The surface this nanobody covers is a patchwork of loops, strand segments and part of a helix. It belongs to a SiaC family regulatory phosphoprotein domain-containing protein from Bacteroidota, and the sequence shown may be just one domain.

Target sequence: MSMKSLIIDSTANSPKILFDPDTSSFEISGESRPENASVFYKPVMDWIKELETFFTEQDMPVNSPFIFKFRFEYFNSTSAKFILDFCKKLGRLHSLGHPIVVHWHYEEDDEDMLEVGQEMSRMSKFPFELVREAVG

Starting nanobody: EVQLVESGGGVVQPGGSLRLSCAASGFTVSRNIMYWYRQAAGIERELIASIYSSGTIWYVDSVKGRFTISRDNSENTMYLQMNSLRAEDTGLYYCAAIVRGPSPPQFYWGQGTLVTVSS

Here is the predicted structure of the unmutated complex.
């Protein structure tokens, strides 16, 4: 059984979503301030529910890690609620022993994004890799 | 070749202590995510602790305050200090790692070391 891909191109107001199990690529990047966050994030939340089902059907942890890369330039408070819910689901899978890893990227001069990543990790109850990007 | 070799298991009384070792070769423990799992007879493996390259540590609630994960970079070895052991801690203990070098990254397991807590 295989997970379906979810690929959404970015816009000025909404991030790129690239969840592609065939290439082991799991990335969200860009700005997130969609006019209707519920509508934008619904397929994202549906996809993570399918991932939860996929892992429930496994007898043991899979041998390939699921590394989720978050490369946000910005997100507003309504997006933050969906992003947190997504990360909490990842944390639950992690606590059940599945090889879930989060890479939370932030530019070296973006103290706010670093702090947001630390808070998302704390609220999701599992560690993130905080990845510093050089400004350049 | 990536290898993980656990040692330090044995028989101990309730309330006792053991220190498990996970010797790694083929990669650097300080640059990768390392895990401890355990498996009691007849049930699935349970993730109990992890240590990230940053040094950030996570524990499952059932071992918090009793178990301590650590690493020694000069020995390329991860440890699990287990204190205040209980009968329910009995099981086969595995170390594991996600190693970034392979493409795609791979999740590697050790062979396990047996811990028996009995009076």
């Amino acid at each position: 059984m295989s997970m379906k891909s979810l690929i959404i191109d970015s816009t000025a107001n909404s991030p790129k979503i690239l969840f592609d199990p065939d290439t082991s690529s799991f990335e969200i990047s860009g700005e997130s301030r969609p006019e209707n966050a519920s509508v934008f994030y619904k397929p994202v939340m549906d996809w993570i529910k399918e991932l939860e089902t996929f892992f429930t059907e496994q007898d043991m942890p899979v041998n390939s890690p699921f590394i989720f890369k978050f490369r946000f330039e910005y997100f507003n408070s309504t997006s933050a609620k969906f992003i947190l819910d997504f990360c909490k689901k990842l944390g639950r899978l992690h606590s059940l022993g599945h090889p879930i890893v989060v890479h939370w990227h932030y530019e070296e001069d973006d103290e706010d994004m670093l702090e947001v990543g630390q808070e998302m990790s704390r609220m999701s109850k599992f560690p993130f890799e905080l990845v510093r990007e050089a400004v350049g | 070749e990536v290898q993980l070799v656990e040692s330090g298991g044995g028989v101990v009384q309730p309330g006792g202590s053991l220190r498990l070792s996970c010797a790694a070769s083929g990669f650097t423990v300080s640059r990768n995510i390392m895990y401890w799992y355990r498996q009691a007879a007849g049930i699935e493996r349970e993730l109990i602790a992890s240590i990230y390259s940053s040094g950030t540590i996570w524990y499952v609630d059932s071992v918090k305050g009793r178990f301590t994960i650590s690493r020694d970079n000069s020995e390329n070895t991860m440890y699990l200090q287990m204190n205040s052991l209980r009968a329910e801690d009995t099981g086969l203990y595995y170390c594991a790692a996600i190693v970034r070098g392979p493409s795609p990254p791979q999740f590697y397991w050790g062979q396990g070391t047996l811990v028996t807590v009995s009076s």

Numbering runs sequentially along each chain rather than following an antibody scheme. Every structure here, like every gain, loss or tie, is computed rather than measured. Each mutant is built on the running best, initially the starting nanobody. Target residues are always identified as such, and all others are the binder's.

Q: The replacement p.Ile57Thr alters a CDR2 residue with no steady target contact. What is the verdict for predicted binding: a help, a hindrance, or neither?

A: A help, and this mutant becomes the running best. Thr57 only grazes the target's Pro127, while Tyr52 gains packing against the target's Phe128. The benefit may therefore be indirect, arising from how CDR2 sits.

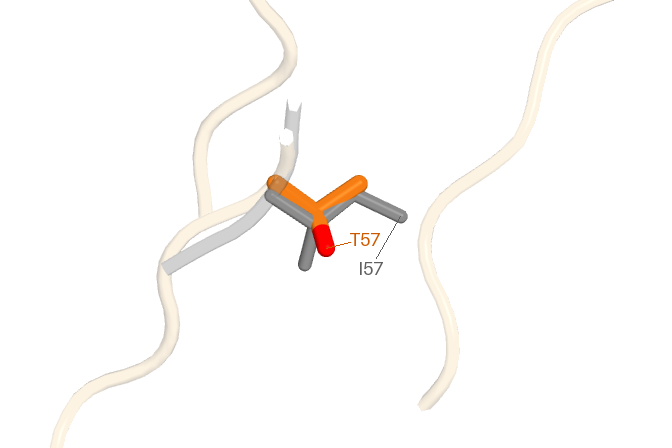
Close-up of p.Ile57Thr, with the old side chain gray and the new one orange; target residues, otherwise blue, are too distant to be drawn. The close-ups each come from a single predicted structure, whose polar contacts are dashed; some don't hold up in repeat predictions, and the text doesn't count them.

Q: Trp58 in CDR2 rests against the target's His94, Phe126 and Pro127. Is it correct to say that p.Trp58Phe outperforms the running best in predicted binding?

A: No, it is predicted to underperform, so tryptophan stays. Phe58 still meets the target's His94 and Pro127 but loses its Phe126. The smaller ring probably cannot span this patch between helix and loop as fully.

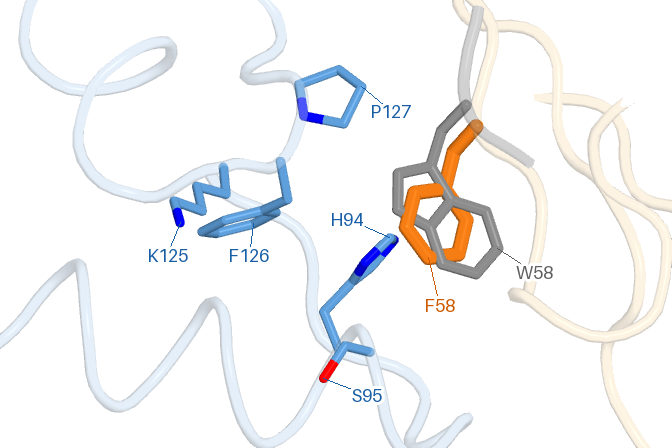
p.Trp58Phe beside the target's His94, Ser95, Lys125, Phe126 and Pro127.

Q: Phe107 in CDR3 lies against the target's Asn63 and Pro99. Quick check on p.Phe107Leu: gain, loss, or wash?

A: A large predicted gain, and it is carried forward. In this model Leu107 packs only against the target's Pro99, so added contacts do not explain the result. A smaller aliphatic side chain may fit these target loops more comfortably than a rigid aromatic ring.

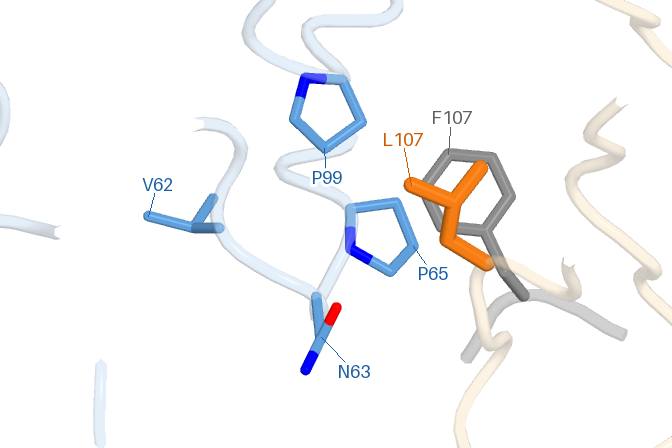
p.Phe107Leu with the target's Val62, Asn63, Pro65 and Pro99.

Q: In CDR3, Gly101 has no stable target contact and Leu107 leans on the target's Pro99. Would p.Gly101Tyr with p.Leu107Phe count as affinity-maturing?

A: No, predicted affinity erodes sharply, and neither is kept. Tyr101 finds no steady partner. Phe107 packs against the target's Asn63 and Pro99, with a backbone-to-backbone hydrogen bond to the former, while Tyr52 loses the target's Phe128. Undoing the helpful leucine probably contributes, though losing glycine's flexibility could also matter.

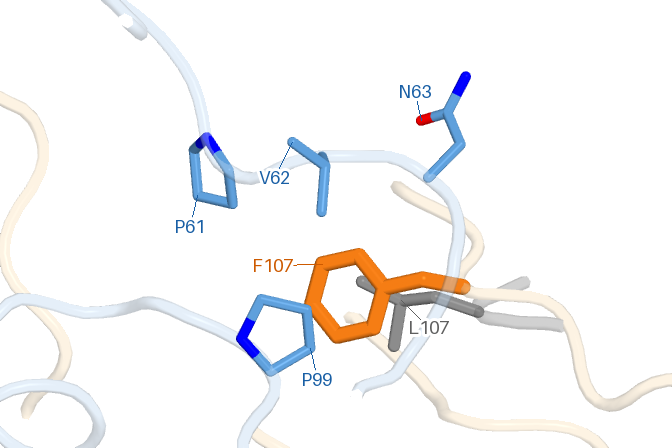
p.Leu107Phe with the target's Pro61, Val62, Asn63 and Pro99.

Q: In CDR2, Ser53 hydrogen-bonds to the target's Glu129 through both backbone and side chain, while Ser54 makes no lasting contact. Would ordering p.Ser53Thr with p.Ser54Gln give me a better binder?

A: Yes, a better one by prediction, and both join the running best. Thr53 keeps a side-chain hydrogen bond to the target's Glu129 and adds packing against it. Gln54 hydrogen-bonds to the backbone of the target's Leu130. Threonine's extra methyl, glutamine's longer reach, or both could be responsible.

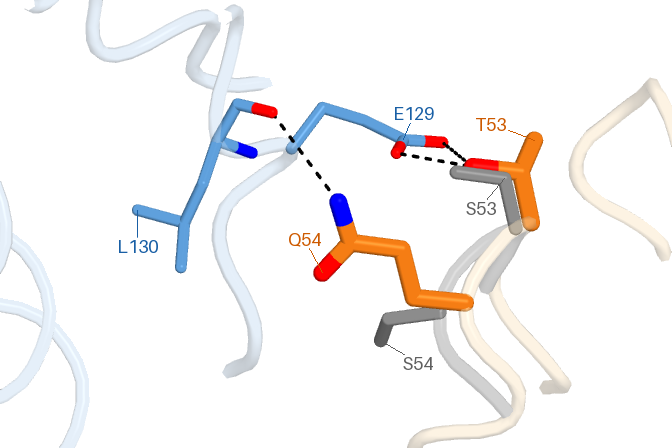
p.Ser53Thr and p.Ser54Gln beside the target's Glu129 and Leu130.

Q: Gln106 in CDR3 just brushes the target's Asn63 and Pro65. Is p.Gln106Leu likely to harm binding?

A: No, it is predicted to be neutral, and the running best stands. Leu106 skims the same residues plus the target's Ser64. Such glancing contact probably buries too little surface to reward a hydrophobic side chain.

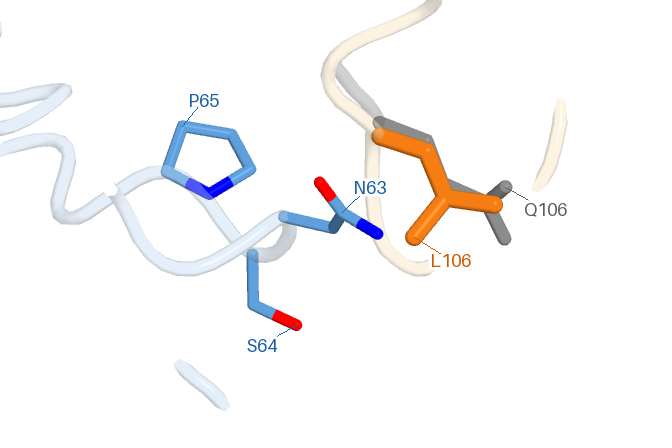
p.Gln106Leu with the target's Asn63, Ser64 and Pro65.

Q: Pro105 in CDR3 sits against the target's Ile67. Is p.Pro105Thr a help, a hindrance, or neither?

A: Neither, really, in the prediction, so proline stays. Thr105 lightly touches the target's Pro65 and Ile67. Looser packing carries no evident cost, suggesting that the proline ring is not essential here.

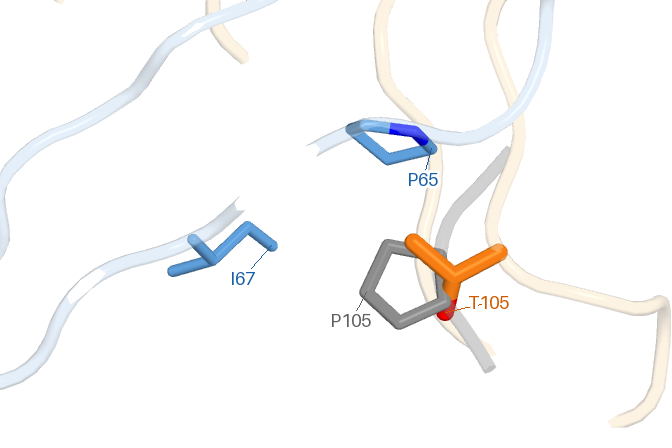
p.Pro105Thr near the target's Pro65 and Ile67.

Q: Thr53 hydrogen-bonds to and packs against the target's Glu129. Leu107 now contacts the target's Asn63 and Pro99, sharing a backbone hydrogen bond with the former. Does p.Thr53Ser with p.Leu107Phe outperform the running best?

A: No, it underperforms in computed binding and is dropped. Ser53 hydrogen-bonds to the target's Glu129 without the packing. Phe107 adds the target's Pro65 but loses the backbone bond. In the framework, Tyr37 loses the target's Gly97 and Leu47 loses the target's His94. The bulky ring may shift the binder, although the two reversions cannot be separated here.

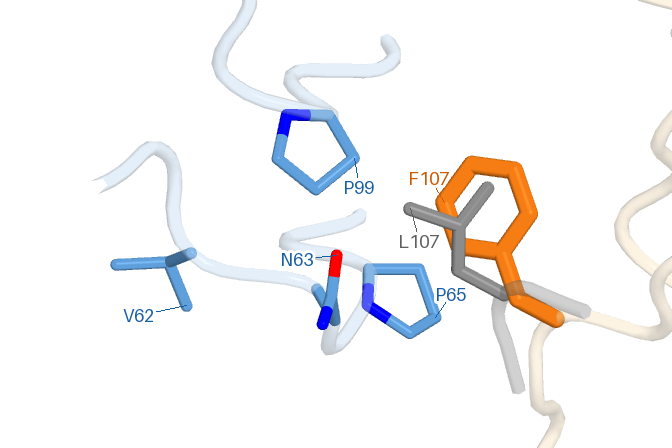
p.Leu107Phe among the target's Val62, Asn63, Pro65 and Pro99.

Q: Leu107 nestles against the target's Asn63 and Pro99, with its backbone bonded to that asparagine. Would p.Leu107Glu be considered affinity-maturing?

A: No, predicted affinity erodes severely, and leucine remains. The mutant cannot be placed reliably on the target, so its contacts are unknown. A plausible cause is the cost of stripping water from a carboxylate at a site that suits nonpolar packing.

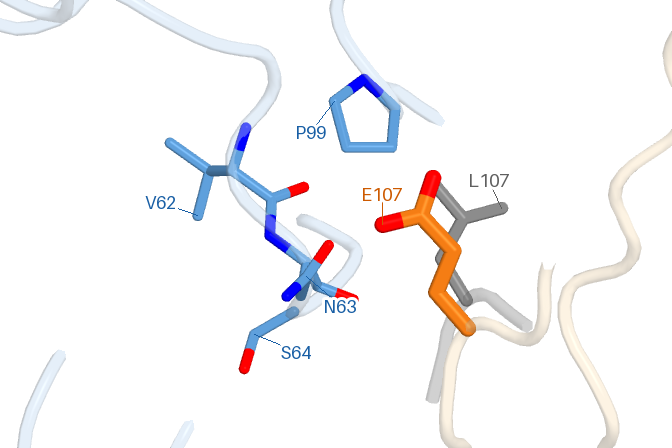
p.Leu107Glu laid onto the running best's pose, with the target's Val62, Asn63, Ser64 and Pro99.

Q: Tyr35 in CDR1 makes only faint contact with the target's Val101. Would ordering p.Tyr35Asp give me a better binder than I have now?

A: No, a far worse one is predicted, and it is discarded. No dependable binding arrangement emerges. Aspartate may put charge beside a hydrophobic target residue, or the tyrosine ring may support neighbouring binder side chains. Faint contact does not mean a position is free to change.

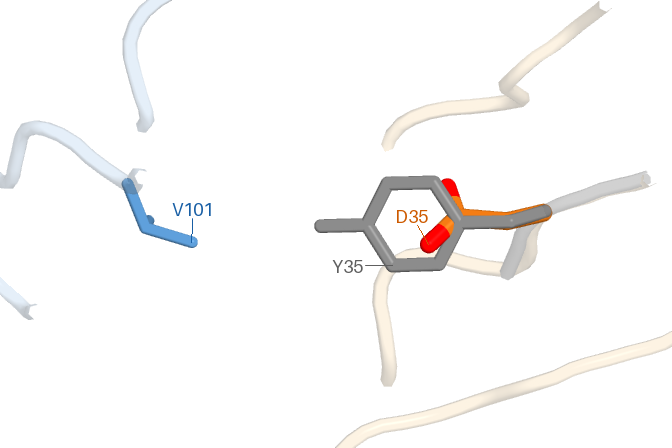
p.Tyr35Asp laid onto the running best's pose, with the target's Val101.

Q: Thr53 offers a hydrogen bond and close packing to the target's Glu129. Is p.Thr53Lys likely to be harmful?

A: Yes, it is predicted to be very harmful, so threonine stays. A salt bridge to glutamate might seem attractive, but the mutant has no trustworthy placement on the target. Lysine may simply be too long for a spot that accommodates serine and threonine.

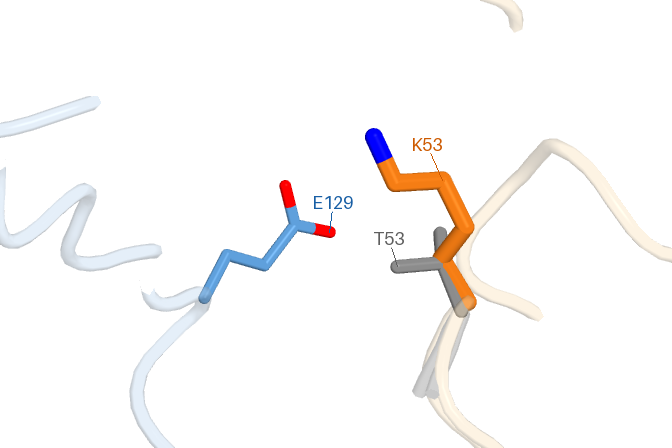
p.Thr53Lys with the target's Glu129.

Q: Ile33 in CDR1 presses against the target's strand residues Val101 and Glu129. What is the verdict on p.Ile33Met: help, hindrance, or neither?

A: A major hindrance to predicted binding, and it is not kept. Met33 touches the same residues, and framework Arg45 even gains packing against the target's Pro61, so the contacts do not explain the drop. Perhaps compact, branched isoleucine fits in a way that flexible methionine cannot.

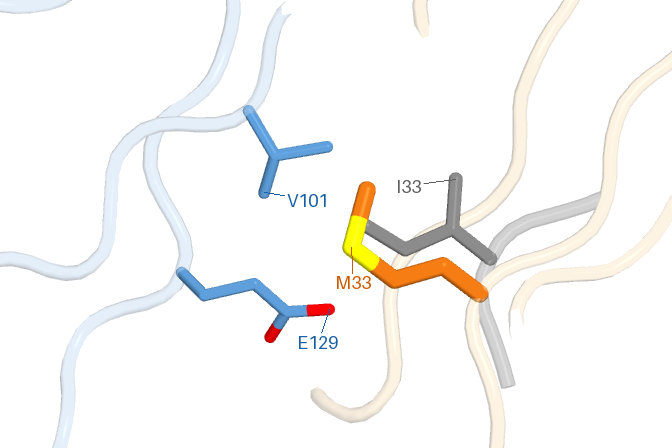
p.Ile33Met beside the target's Val101 and Glu129.

Q: Arg100 in CDR3 only grazes the target's His103 in the running best. Is it correct to say that p.Arg100Lys performs better?

A: No, predicted performance is on par, and arginine is retained. Lys100 keeps the positive charge but has no persistent target contact, suggesting that arginine's light touch contributes little.

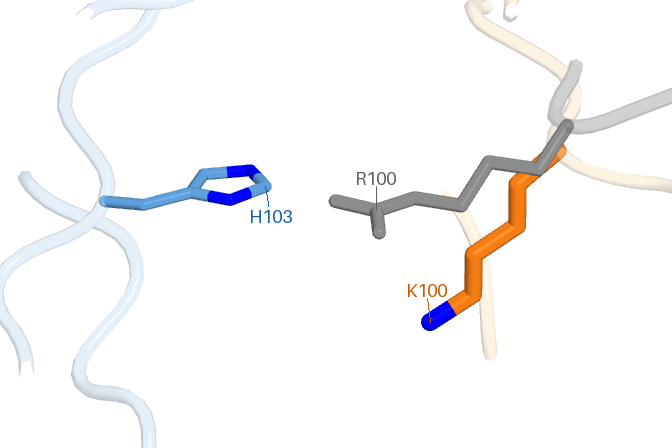
p.Arg100Lys with the target's His103.

Q: Leu107 has its backbone bond to the target's Asn63 and packs against that residue and the target's Pro99. Quick check on p.Leu107Val: gain, loss, or wash?

A: A predicted wash, leaving leucine in place. Val107 preserves those interactions and also meets the target's Pro65. The site seems to accept either branched aliphatic side chain.

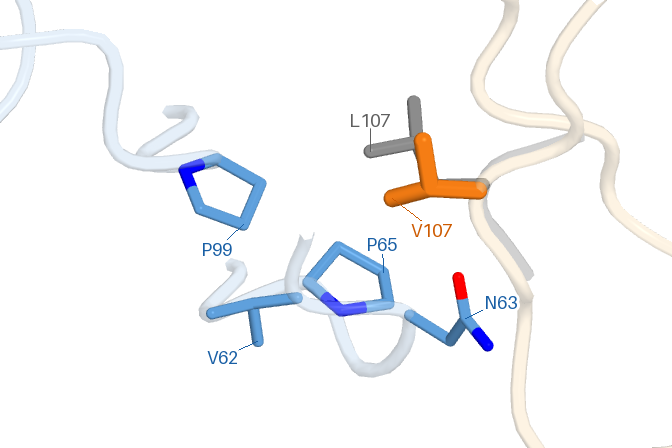
p.Leu107Val with the target's Val62, Asn63, Pro65 and Pro99.

Q: Trp58 now covers the target's His94, Ser95, Phe126 and Pro127 and hydrogen-bonds to the backbone of the target's Lys125. Would p.Trp58Leu mature affinity?

A: No, computed affinity falls steeply, and the mutant is set aside. Leu58 reaches only the target's Pro127. Leu47 also loses the target's His94, and Tyr52 the target's Phe128. Like phenylalanine, leucine lacks the indole's breadth and hydrogen-bond donor, and having no flat ring probably costs it more.

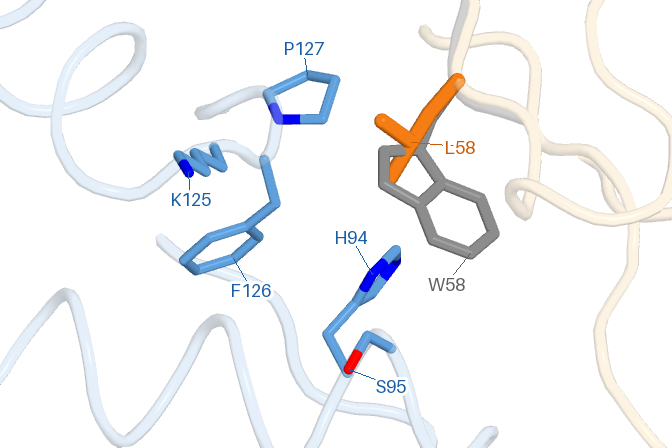
p.Trp58Leu beside the target's His94, Ser95, Lys125, Phe126 and Pro127.

Q: Tyr52 in CDR2 lies along the target's Pro127, Phe128 and Glu129. Would ordering p.Tyr52Asn give me a better binder?

A: Yes, a better binder is predicted, and it becomes the running best. Asn52 still packs against the target's Pro127 and Glu129, and now hydrogen-bonds to the backbone of the target's Phe128. A short amide probably suits this accessible backbone better than a large ring does.

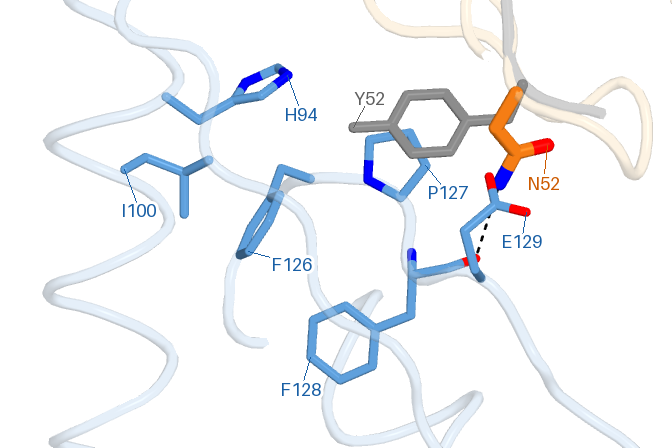
p.Tyr52Asn with the target's His94, Ile100, Phe126, Pro127, Phe128 and Glu129.

Q: Thr56 in CDR2 rests on the target's Pro127, and Gln106 skims the target's Pro65. Is p.Thr56Asn with p.Gln106Leu likely to harm binding?

A: No, the pair is expected to be neutral, and neither is adopted. Asn56 keeps the same packing, while Leu106 brushes the target's Asn63, Ser64 and Pro65. Since the leucine was neutral alone, position 56 probably tolerates asparagine too.

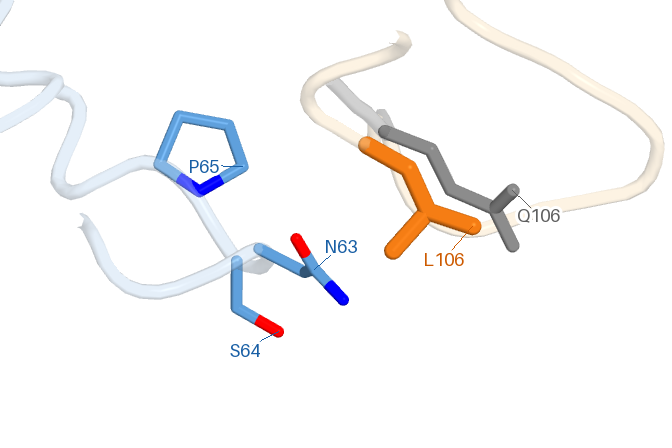
p.Gln106Leu near the target's Asn63, Ser64 and Pro65.

Q: Asn52 hydrogen-bonds to the backbone of the target's Phe128, and Thr53 bonds to and packs against the target's Glu129. Does p.Asn52Leu with p.Thr53Ser help, hinder, or do neither?

A: It hinders predicted binding, and the running best is unchanged. Leu52 lies against the target's Pro127, Phe128 and Glu129 but, like tyrosine, makes no bond to the backbone of that phenylalanine. Ser53 keeps the hydrogen bonds to the target's Glu129 and loses the packing. Either loss could account for the result.

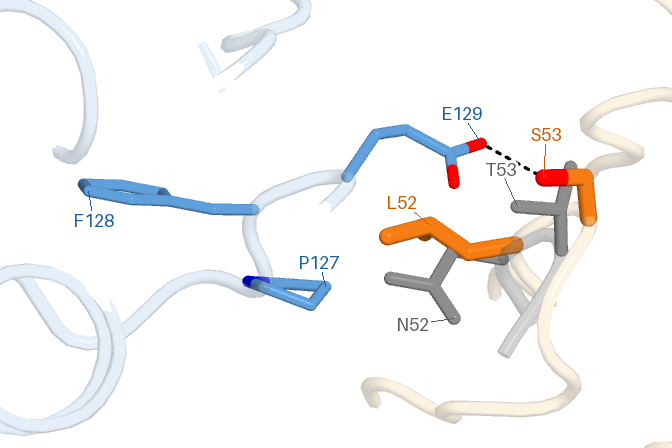
p.Asn52Leu and p.Thr53Ser with the target's Pro127, Phe128 and Glu129.

The overall best design carries p.Tyr52Asn, p.Ser53Thr, p.Ser54Gln, p.Ile57Thr and p.Phe107Leu. It is predicted to bind far better than the starting nanobody, and its interface is modelled with confidence.

Final nanobody: EVQLVESGGGVVQPGGSLRLSCAASGFTVSRNIMYWYRQAAGIERELIASINTQGTTWYVDSVKGRFTISRDNSENTMYLQMNSLRAEDTGLYYCAAIVRGPSPPQLYWGQGTLVTVSS

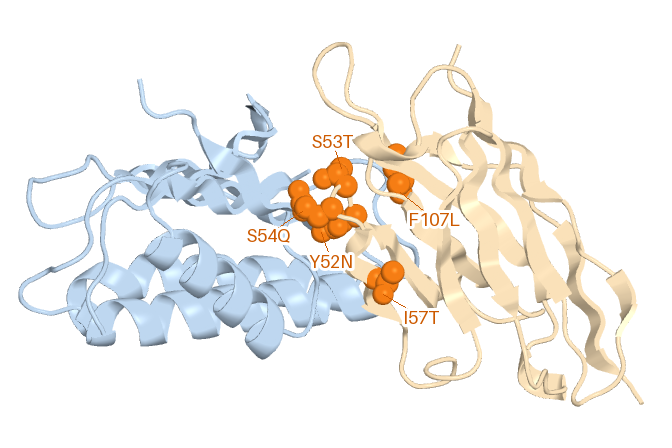
The whole final complex, with the target pale blue, the binder pale orange and the side chains that differ from the start as orange spheres.

Against this target, the predictions favor a CDR2 that combines hydrogen bonding with one broad aromatic contact. Asn52, Thr53 and Gln54 supply uncharged polar groups along the target's Phe128 to Leu130, although the benefits of the last two are never separated. Trp58 spans the patch between the target's His94 and Pro127, and threonine is preferred to isoleucine at 57 despite little direct contact. Elsewhere, the predictions favor leucine or valine at 107, against the target's Asn63 and Pro99, and keeping Ile33 and Tyr35 near the target's Val101. Framework residues Tyr37, Leu47 and Trp109 also line the modelled interface but are untested.

Positions 56, 100, 105 and 106 accept the replacements tried, with no predicted gain. The predictions argue against shrinking Trp58, placing phenylalanine at 107 or methionine at 33, and introducing charge as aspartate at 35, lysine at 53 or glutamate at 107.